# Side-chain replacements in a nanobody against CymR

Target, the bacterial HTH-type transcriptional regulator CymR: MKLSVKVDYACRVLAQIARQHGTNELAHVESLARDEAVPANYLAQILSELRDGGLINSRRGKQGGYTLARSPDEITLYDIVKLVEGEIIELNAESKGQSARRVQQVWREVRTELENKLRSYTLDQLAARSADEMYYI

Starting nanobody (VHH): EVQLQASGGGLVQAGGSLRLSCAASRSISDLYLFGWYRQAPGKQRELVASITTSGITEYPDSVKGRFAISRDNAENTVYLQMNSLKPEDTAVYYCNTYDYFIDAFWGQGTQVTVSS

Here is the predicted structure of the unmutated complex.
């Protein structure tokens, strides 16, 4: 199992949008790509999915850009991963054999714990800047 | 709204070259990103080249070094130069664009067939 590049990009993009959520500034597509080092083709796909999934809104006008659709403390890492990847651990409902029931049960327990951990992190935690990051600015 | 017209497909022998064109109905300097995609029968559509307004390009490994995307703002056209073509490049090729609000616009496909 690996963390997809698309999930990583989506998290970084949302964290940057969240940092601008309490300000008069909007997150623009070119600055998102530059500041979070996200390739433009991934960024276009990710922004479209995040908008269609209801996590961000596009704003029209002179400066256009993106804002969160909800407060950053209301968006969990689980919400992001589920939107971008769907099921994190996909179980085979047709699994057969003497051990199938027990093996499926164990993986269901592992999936539940992983999902609970993902729900424990919010976007405002992802958007928080460390003292080390502020030091280098 | 943006209308895209893709053209330049055809039949070519392996090792040959083709140049595809994607003409836009408005100024391409106002559009964030252009992409060329292809779809072979029974397969999913895949990106083969993209270019931003600032000229940053991306290519998958399967075509890197053989395909080149470019833009001509005066003609409102984006091109895909395809060199060293292989039979596995046979597909319908589509161009698309995203504006700065990530509204997507797609052109009609153009068939590229590479014979051995």
């Amino acid at each position: 199992m690996k963390l997809s590049v698309k999930v990583d990009y989506a998290c970084r993009v949302l964290a940057q949008i969240a940092r601008q959520h309490g300000t008069n500034e909007l997150a623009h597509v070119e600055s998102l790509a530059r500041d979070e080092a996200v390739p433009a083709n991934y960024l276009a796909q990710i922004l479209s999915e995040l908008r269609d999934g209801g996590l961000i809104n596009s704003r029209r006008g002179k400066q256009g850009g993106y804002t969160l659709a909800r407060s950053p403390d209301e968006i969990t890492l689980y919400d992001i991963v589920k939107l971008v990847e769907g099921e994190i651990i996909e179980l085979n409902a047709e699994s057969k054999g003497q051990s199938a029931r027990r093996v499926q049960q164990v993986w269901r327990e592992v999936r539940t714990e992983l999902e609970n951990k993902l729900r424990s992190y919010t976007l405002d935690q992802l958007a928080a800047r460390s003292a080390d990051e502020m030091y280098y600015i | 709204e943006v209308q895209l017209q893709a053209s330049g497909g055809g039949l070519v022998q392996a090792g040959g070259s083709l140049r595809l064109s994607c003409a836009a109905s408005r100024s391409i300097s106002d559009l964030y990103l252009f992409g060329w995609y292809r779809q072979a029968p029974g397969k999913q559509r895949e990106l083969v080249a993209s270019i931003t307004t600032s000229g940053i390009t991306e290519y998958p490994d399967s075509v890197k070094g053989r395909f080149a995307i470019s833009r001509d703002n005066a003609e409102n056209t984006v091109y895909l130069q395809m060199n060293s073509l292989k039979p596995e490049d046979t597909a319908v090729y589509y161009c698309n664009t995203y504006d700065y609000f990530i509204d997507a616009f797609w052109g009609q496909g153009t068939q590229v067939t590479v014979s051995s």

The site had a helical face, running from target Val29 and Glu30 across Ala40, Asn41 and Ala44 to Leu47, Ser48 and Arg51. Beside it lay strands and a loop carrying target Ser58, Arg59, Arg60, Gly61, Lys62 and Tyr66. The nanobody's CDR1 rested on the helices, while CDR3 spanned both regions.

All structures and outcomes here were predicted by a model, not measured in experiments. Numbering is sequential along each chain, with no antibody scheme, and residues belong to the nanobody unless assigned to the target, CymR. Each trial was made on, and compared with, the best design so far, called the template.

## 1. Position 101

Replacing phenylalanine 101 with aspartate in CDR3 ranked higher. Phe101 had rested against target Arg60 and Gly64. Asp101 gave up the Gly64 contact and a backbone hydrogen bond to target Tyr66, but formed a salt bridge with target Arg60 and hydrogen-bonded to the target Gly61 backbone. A carboxylate probably suited this basic patch. The design became the template.

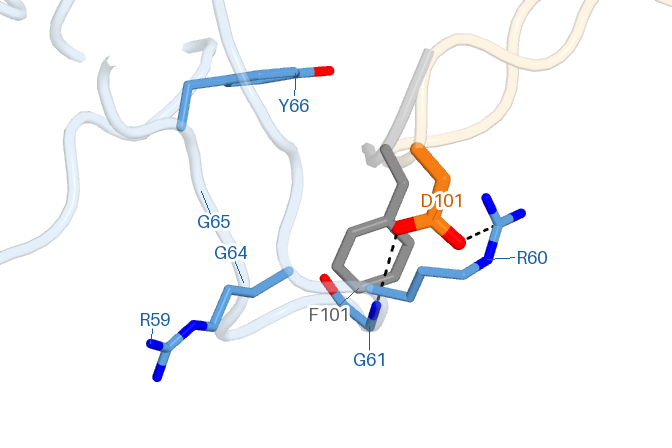
Phenylalanine 101 to aspartate near target Arg60, Gly61 and Tyr66, with the old side chain gray, the new one orange and target residues blue. Here and below, any dashes link polar atoms that lie close in one sampled model; a bond that most other predictions lack is treated as absent in the text.

## 2. Position 32

Tyrosine 32 to valine, in CDR1, ranked far lower. Tyr32 had lain against target Val29, Glu30 and Ala40, and with valine the nanobody could not be placed reliably. The short side chain may have been unable to span those residues.

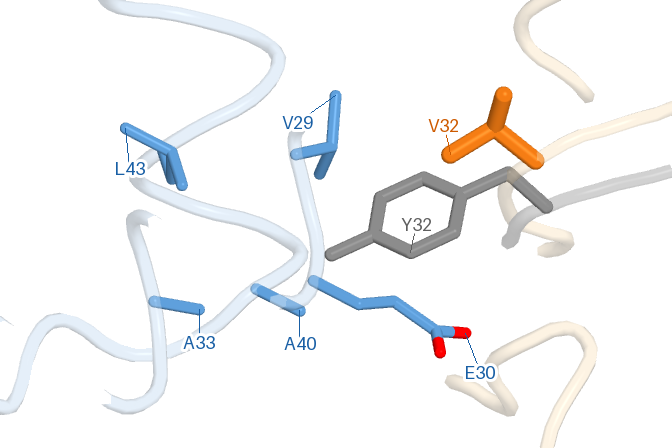
Tyrosine 32 to valine beside target Val29, Glu30 and Ala40.

## 3. Position 32

Tyrosine 32 to isoleucine was expected to hurt greatly. No dependable binding arrangement emerged. Isoleucine is larger than valine and strongly hydrophobic, so the patch around target Val29 and Ala40 seemed to need the reach or flat face of a ring.

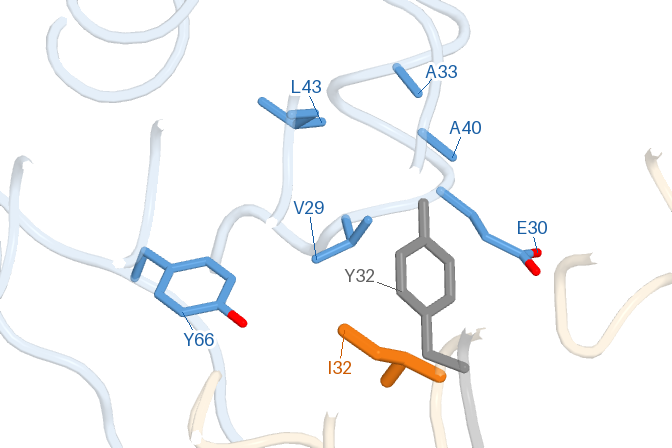
Tyrosine 32 to isoleucine beside target Val29, Glu30, Ala40 and Leu43.

## 4. Position 100

Changing tyrosine 100 to asparagine in CDR3 lowered the ranking. Tyr100 had covered target Val29 and Glu30, whereas Asn100 made no lasting contact, probably because it was too short. New contacts from Leu33 to target Asn41 and from Ile102 to target Val29 did not compensate.

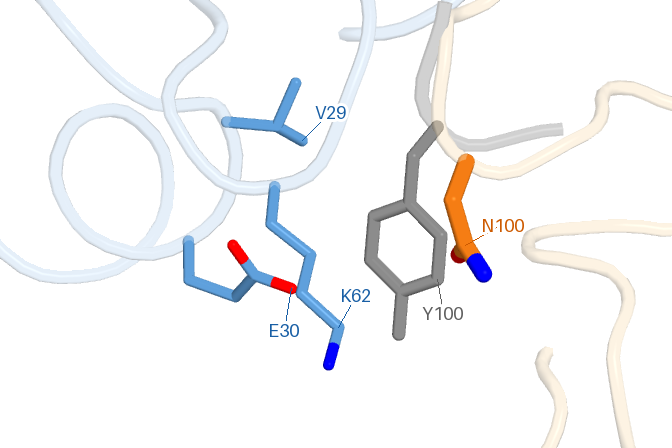
Tyrosine 100 to asparagine near target Val29, Glu30 and Lys62.

## 5. Position 33

With leucine 33 changed to phenylalanine in CDR1, the design ranked far lower. Leu33 had touched target Ala40, and the variant gave no trustworthy complex. A rigid ring may have been too bulky so close to the helix.

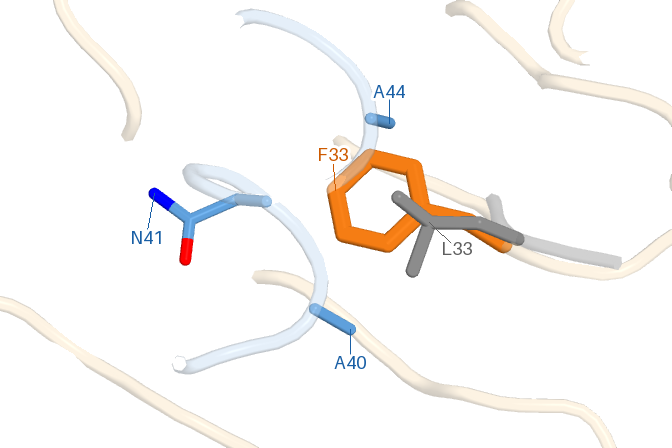
Leucine 33 to phenylalanine beside target Ala40, Asn41 and Ala44.

## 6. Position 98

Tyrosine 98 to arginine, in CDR3, was expected to hurt. Both side chains met target Ala44. Elsewhere, Leu33 and Ser50 gained contacts with target Asn41 and Glu58 hydrogen-bonded to the target Ala40 backbone, while Ile102 lost target Ser48. These mixed changes did not clearly explain the result, although a flexible, charged group may have fitted the helix less well than a ring.

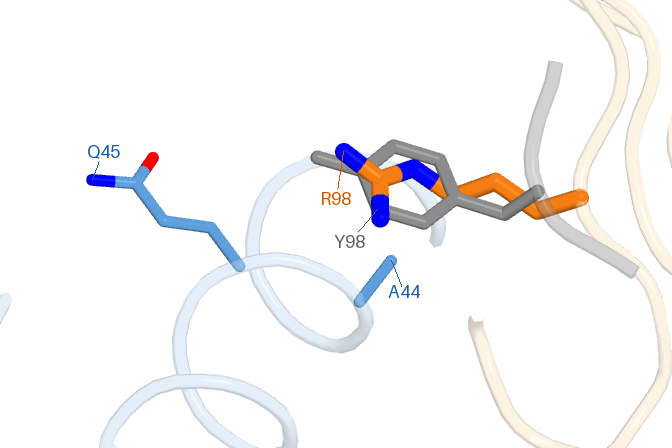
Tyrosine 98 to arginine beside target Ala44 and Gln45.

## 7. Positions 98 and 101

Together, tyrosine 98 to phenylalanine and aspartate 101 to tyrosine ranked lower. Phe98 still touched target Ala44. Tyr101 lay along target Arg59 and Arg60 and kept the hydrogen bonds to target Arg51 and Gly61, but could not form the salt bridge. Losing that charge was a plausible cause, though neither replacement was tested alone.

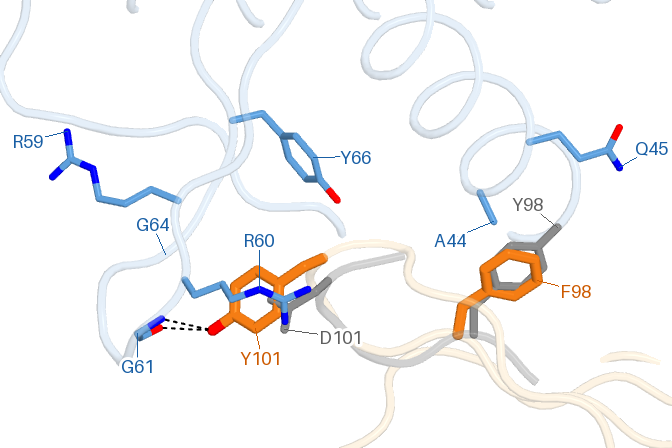
Tyrosine 98 to phenylalanine and aspartate 101 to tyrosine, with target Ala44, Arg59 and Arg60.

## 8. Positions 100 and 103

Pairing tyrosine 100 to threonine with aspartate 103 to arginine, both in CDR3, ranked far lower. The nanobody's placement became uncertain. One replacement removed the ring from target Val29 and Glu30, and the other put a positive charge where Asp103 had paired with target Arg60. Either could have been responsible.

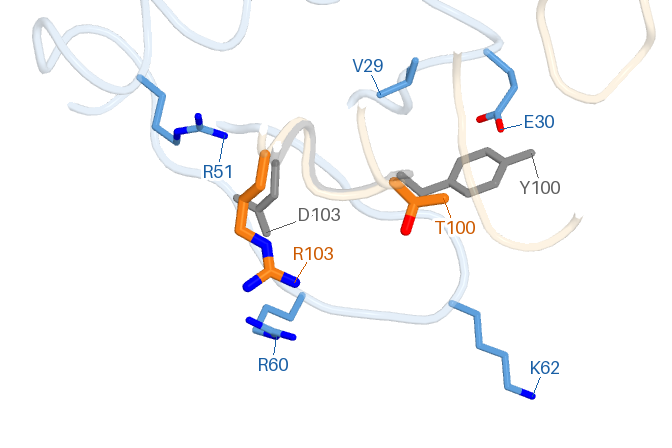
Tyrosine 100 to threonine and aspartate 103 to arginine, with target Val29, Glu30, Arg51 and Arg60.

## 9. Positions 32 and 102

Tyrosine 32 to serine with isoleucine 102 to phenylalanine was expected to hurt badly. No reliable complex was predicted. Ile102, in CDR3, had sat against target Ala44, Leu47 and Ser48, where phenylalanine might have been crowded. Given trials 2 and 3, however, losing the Tyr32 ring could have been enough.

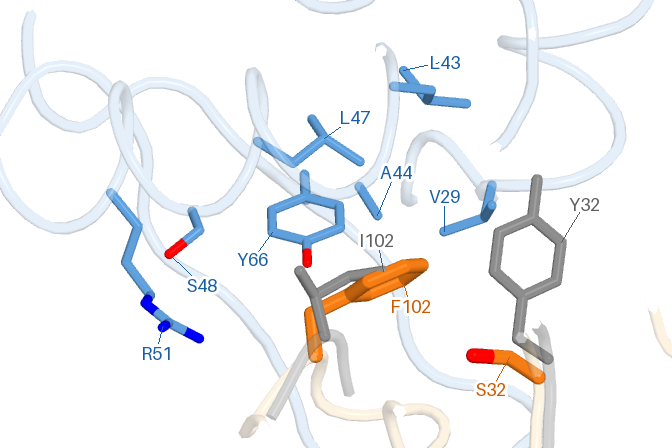
Tyrosine 32 to serine and isoleucine 102 to phenylalanine, with target Val29, Ala44, Leu47 and Ser48.

## 10. Positions 54 and 98

The design carrying serine 54 to aspartate, in CDR2, and tyrosine 98 to tryptophan ranked higher. Tyr98 had reached only target Ala44, while Trp98 also covered target Gln45 and Ser48, and Leu33 picked up target Asn41. Ser54 had made no consistent contact, and Asp54 sat near the like charge of target Glu30. The broader ring therefore looked the likelier contributor, but the two effects were not separated. Both replacements entered the template.

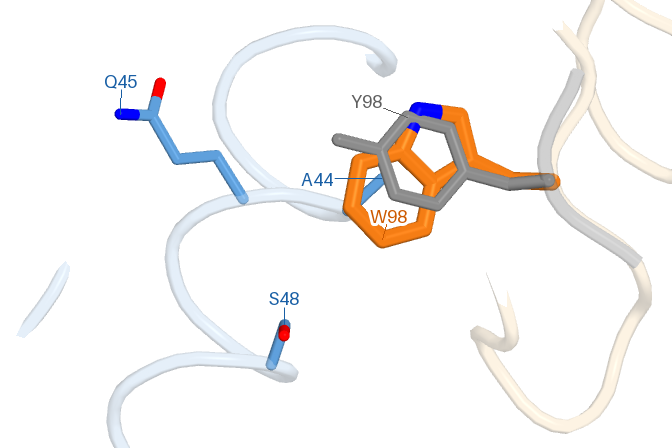
Tyrosine 98 to tryptophan beside target Ala44, Gln45 and Ser48.

## 11. Positions 98 and 101

Returning tryptophan 98 to tyrosine and aspartate 101 to phenylalanine lowered the ranking. Position 98 lost target Gln45 and Ser48. Phe101 regained target Gly64 and Tyr66 at the cost of the salt bridge to target Arg60. Since Asp54 remained, this supported the value of Trp98 and Asp101 as a pair.

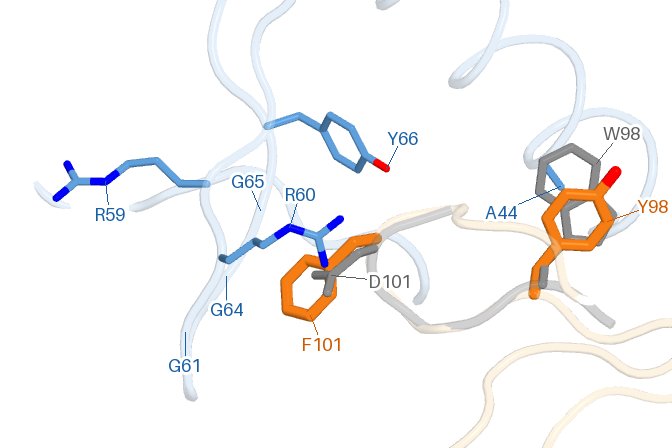
Tryptophan 98 to tyrosine and aspartate 101 to phenylalanine, with target Ala44, Arg60, Gly64 and Tyr66.

## 12. Positions 33 and 101

Leucine 33 to glycine, combined with aspartate 101 to tyrosine, ranked far lower. The model found no convincing way to seat this variant. Glycine removed the side chain that had met target Ala40 and Asn41 and may have loosened CDR1, while tyrosine removed the charge facing target Arg60. Their shares of the loss were unknown.

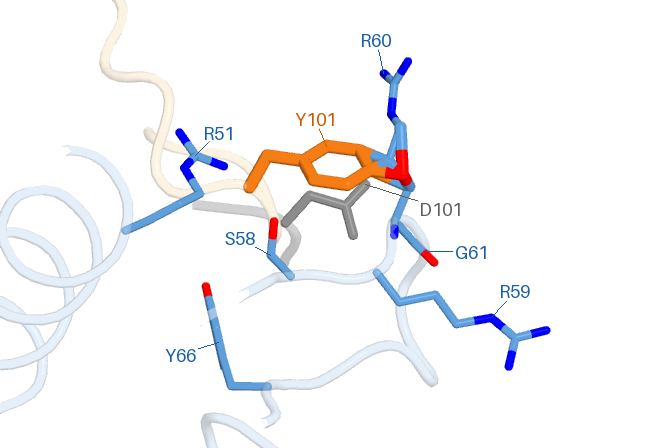
Aspartate 101 to tyrosine near target Arg51, Arg59 and Arg60.

## 13. Position 32

Tyrosine 32 to tryptophan left the ranking about level. Trp32 kept target Val29 and Ala40 and traded target Glu30 for Leu43 and Ala44, while Ile102 gained target Val29. This fitted the idea that the position needed a large aromatic group more than the tyrosine hydroxyl. The template kept Tyr32.

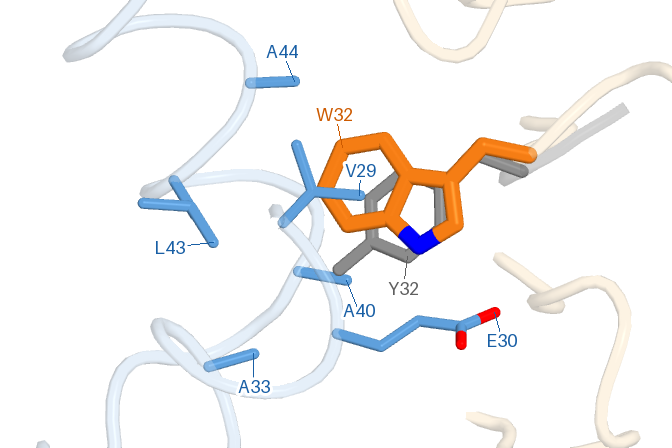
Tyrosine 32 to tryptophan beside target Val29, Ala40, Leu43 and Ala44.

## 14. Positions 32 and 101

Combining tyrosine 32 to valine with aspartate 101 to tyrosine was expected to hurt severely. The complex was too uncertain for contacts to be read. Valine alone had done similar damage in trial 2, and adding a ring at the position facing target Arg60 did not rescue it.

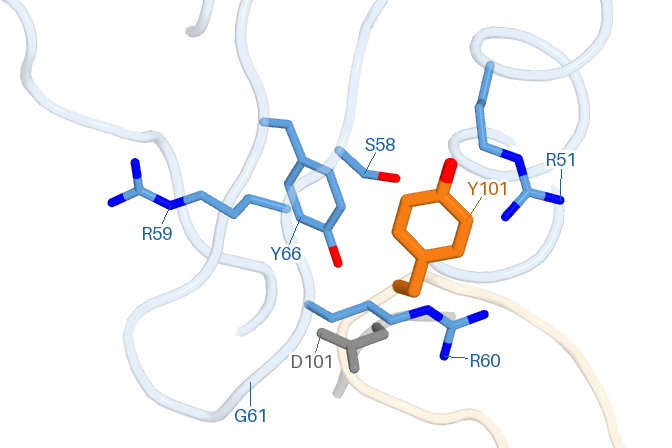
Aspartate 101 to tyrosine near target Ser58, Arg60 and Gly61.

## 15. Position 102

Isoleucine 102 to alanine ranked higher. Ile102 had pressed against target Ala44, Leu47, Ser48 and Tyr66. Ala102 still touched target Leu47 and Ser48, and its backbone hydrogen bonding extended from target Arg51 to Ser48 and Tyr66 as well.

Elsewhere, Tyr100 reached target Lys62, and backbone hydrogen bonds formed from Tyr100 to target Tyr66 and from Ser29 to target Lys62. Asp103 lost its salt bridge to target Arg60. The smaller side chain probably let CDR3 settle closer to the surface. Ala102 was carried into the template.

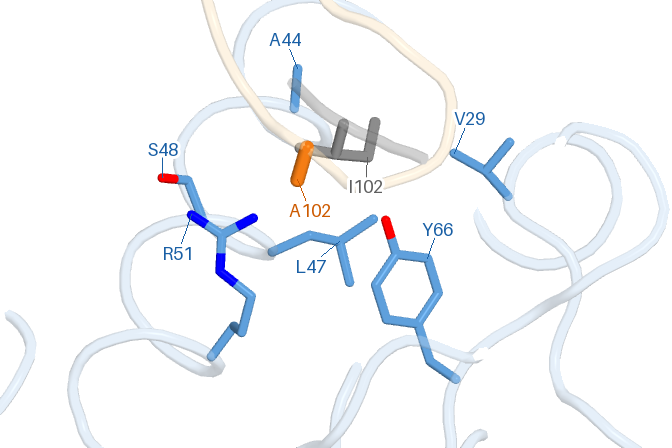
Isoleucine 102 to alanine among target Leu47, Ser48, Arg51 and Tyr66.

## 16. Position 100

Changing tyrosine 100 to tryptophan was expected to hurt. Trp100 stayed against target Glu30, Gly61 and Lys62, but lost target Val29 and the hydrogen bond to target Glu30. Contacts from Ser29, Tyr32 and Asp101 to target Lys62, Glu30 and Ser58, respectively, also disappeared. Tyrosine's shape and hydroxyl apparently mattered beyond aromatic bulk.

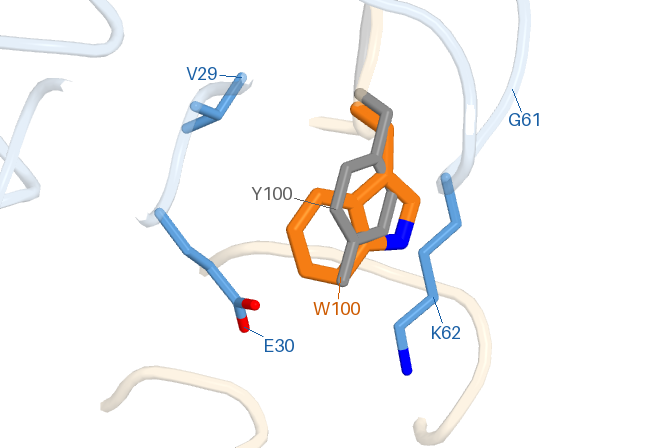
Tyrosine 100 to tryptophan among target Val29, Glu30, Gly61 and Lys62.

## 17. Position 100

Tyrosine 100 to glutamine ranked far lower. Gln100 retained only the backbone hydrogen bond to target Tyr66. The same neighbouring contacts vanished as in trial 16, although Tyr32 gained target Ala44. As with asparagine, a polar amide seemed unable to stand in for the ring.

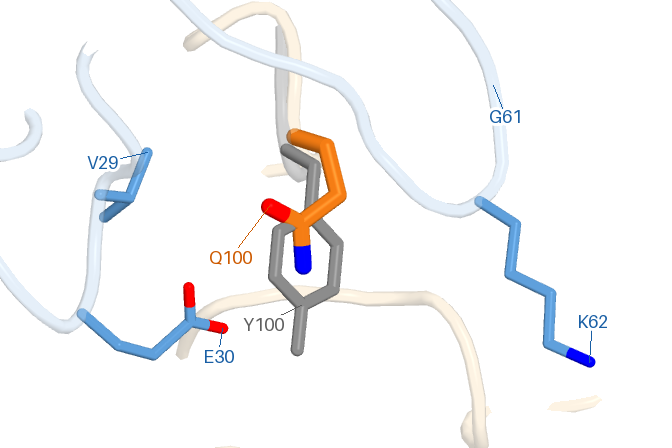
Tyrosine 100 to glutamine among target Val29, Glu30, Gly61 and Lys62.

## 18. Positions 98 and 100

With tryptophan 98 changed to tyrosine and tyrosine 100 to leucine, the design ranked far lower. No credible placement was obtained. The pair presumably reduced coverage of the helix around target Ser48 while removing the hydrogen bond to target Glu30, but neither replacement could be singled out.

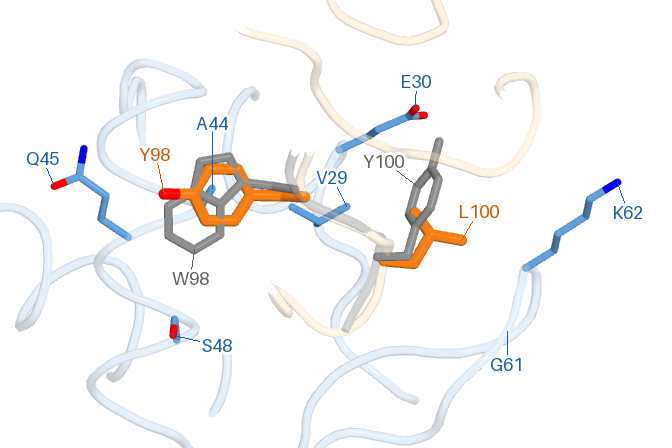
Tryptophan 98 to tyrosine and tyrosine 100 to leucine, with target Val29, Glu30, Ala44 and Ser48.

## The final design

The best design was the template from trial 15: EVQLQASGGGLVQAGGSLRLSCAASRSISDLYLFGWYRQAPGKQRELVASITTDGITEYPDSVKGRFAISRDNAENTVYLQMNSLKPEDTAVYYCNTWDYDADAFWGQGTQVTVSS

It carried serine 54 to aspartate, tyrosine 98 to tryptophan, phenylalanine 101 to aspartate and isoleucine 102 to alanine. It ranked far higher than the starting nanobody, and its interface was predicted with moderate confidence.

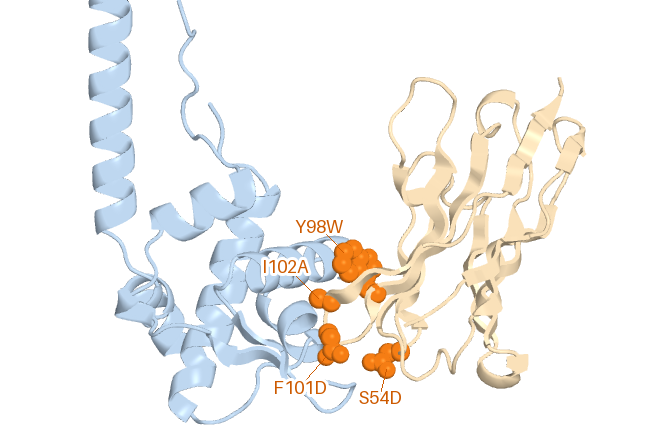
The whole final complex, with CymR pale blue, the nanobody pale orange and the side chains that differ from the start as orange spheres.

## What CymR wants from a binder

The predictions favored aromatic side chains at three positions. Position 32 accepted tyrosine or tryptophan against target Val29 and Ala40. Position 100 preferred tyrosine, which spanned target Val29 and Lys62 and hydrogen-bonded to target Glu30. At position 98, tryptophan covered target Ala44, Gln45 and Ser48, though its benefit was never isolated. Leu33 supported these rings beside target Ala40 and Asn41.

Toward the target's arginines, the predictions favored compact or acidic residues. Alanine at 102 came with more backbone hydrogen bonding than isoleucine. In the final model, Asp101 touched target Arg60 without its earlier salt bridge and hydrogen-bonded to target Ser58 and Gly61, while Asp103 paired with target Arg51. Asp54 had no demonstrated benefit of its own.

The predictions argued against valine or isoleucine at 32, phenylalanine at 33, arginine at 98, and amides or tryptophan at 100. Every design that exchanged Asp101 for an aromatic residue also ranked lower, though always alongside a second replacement.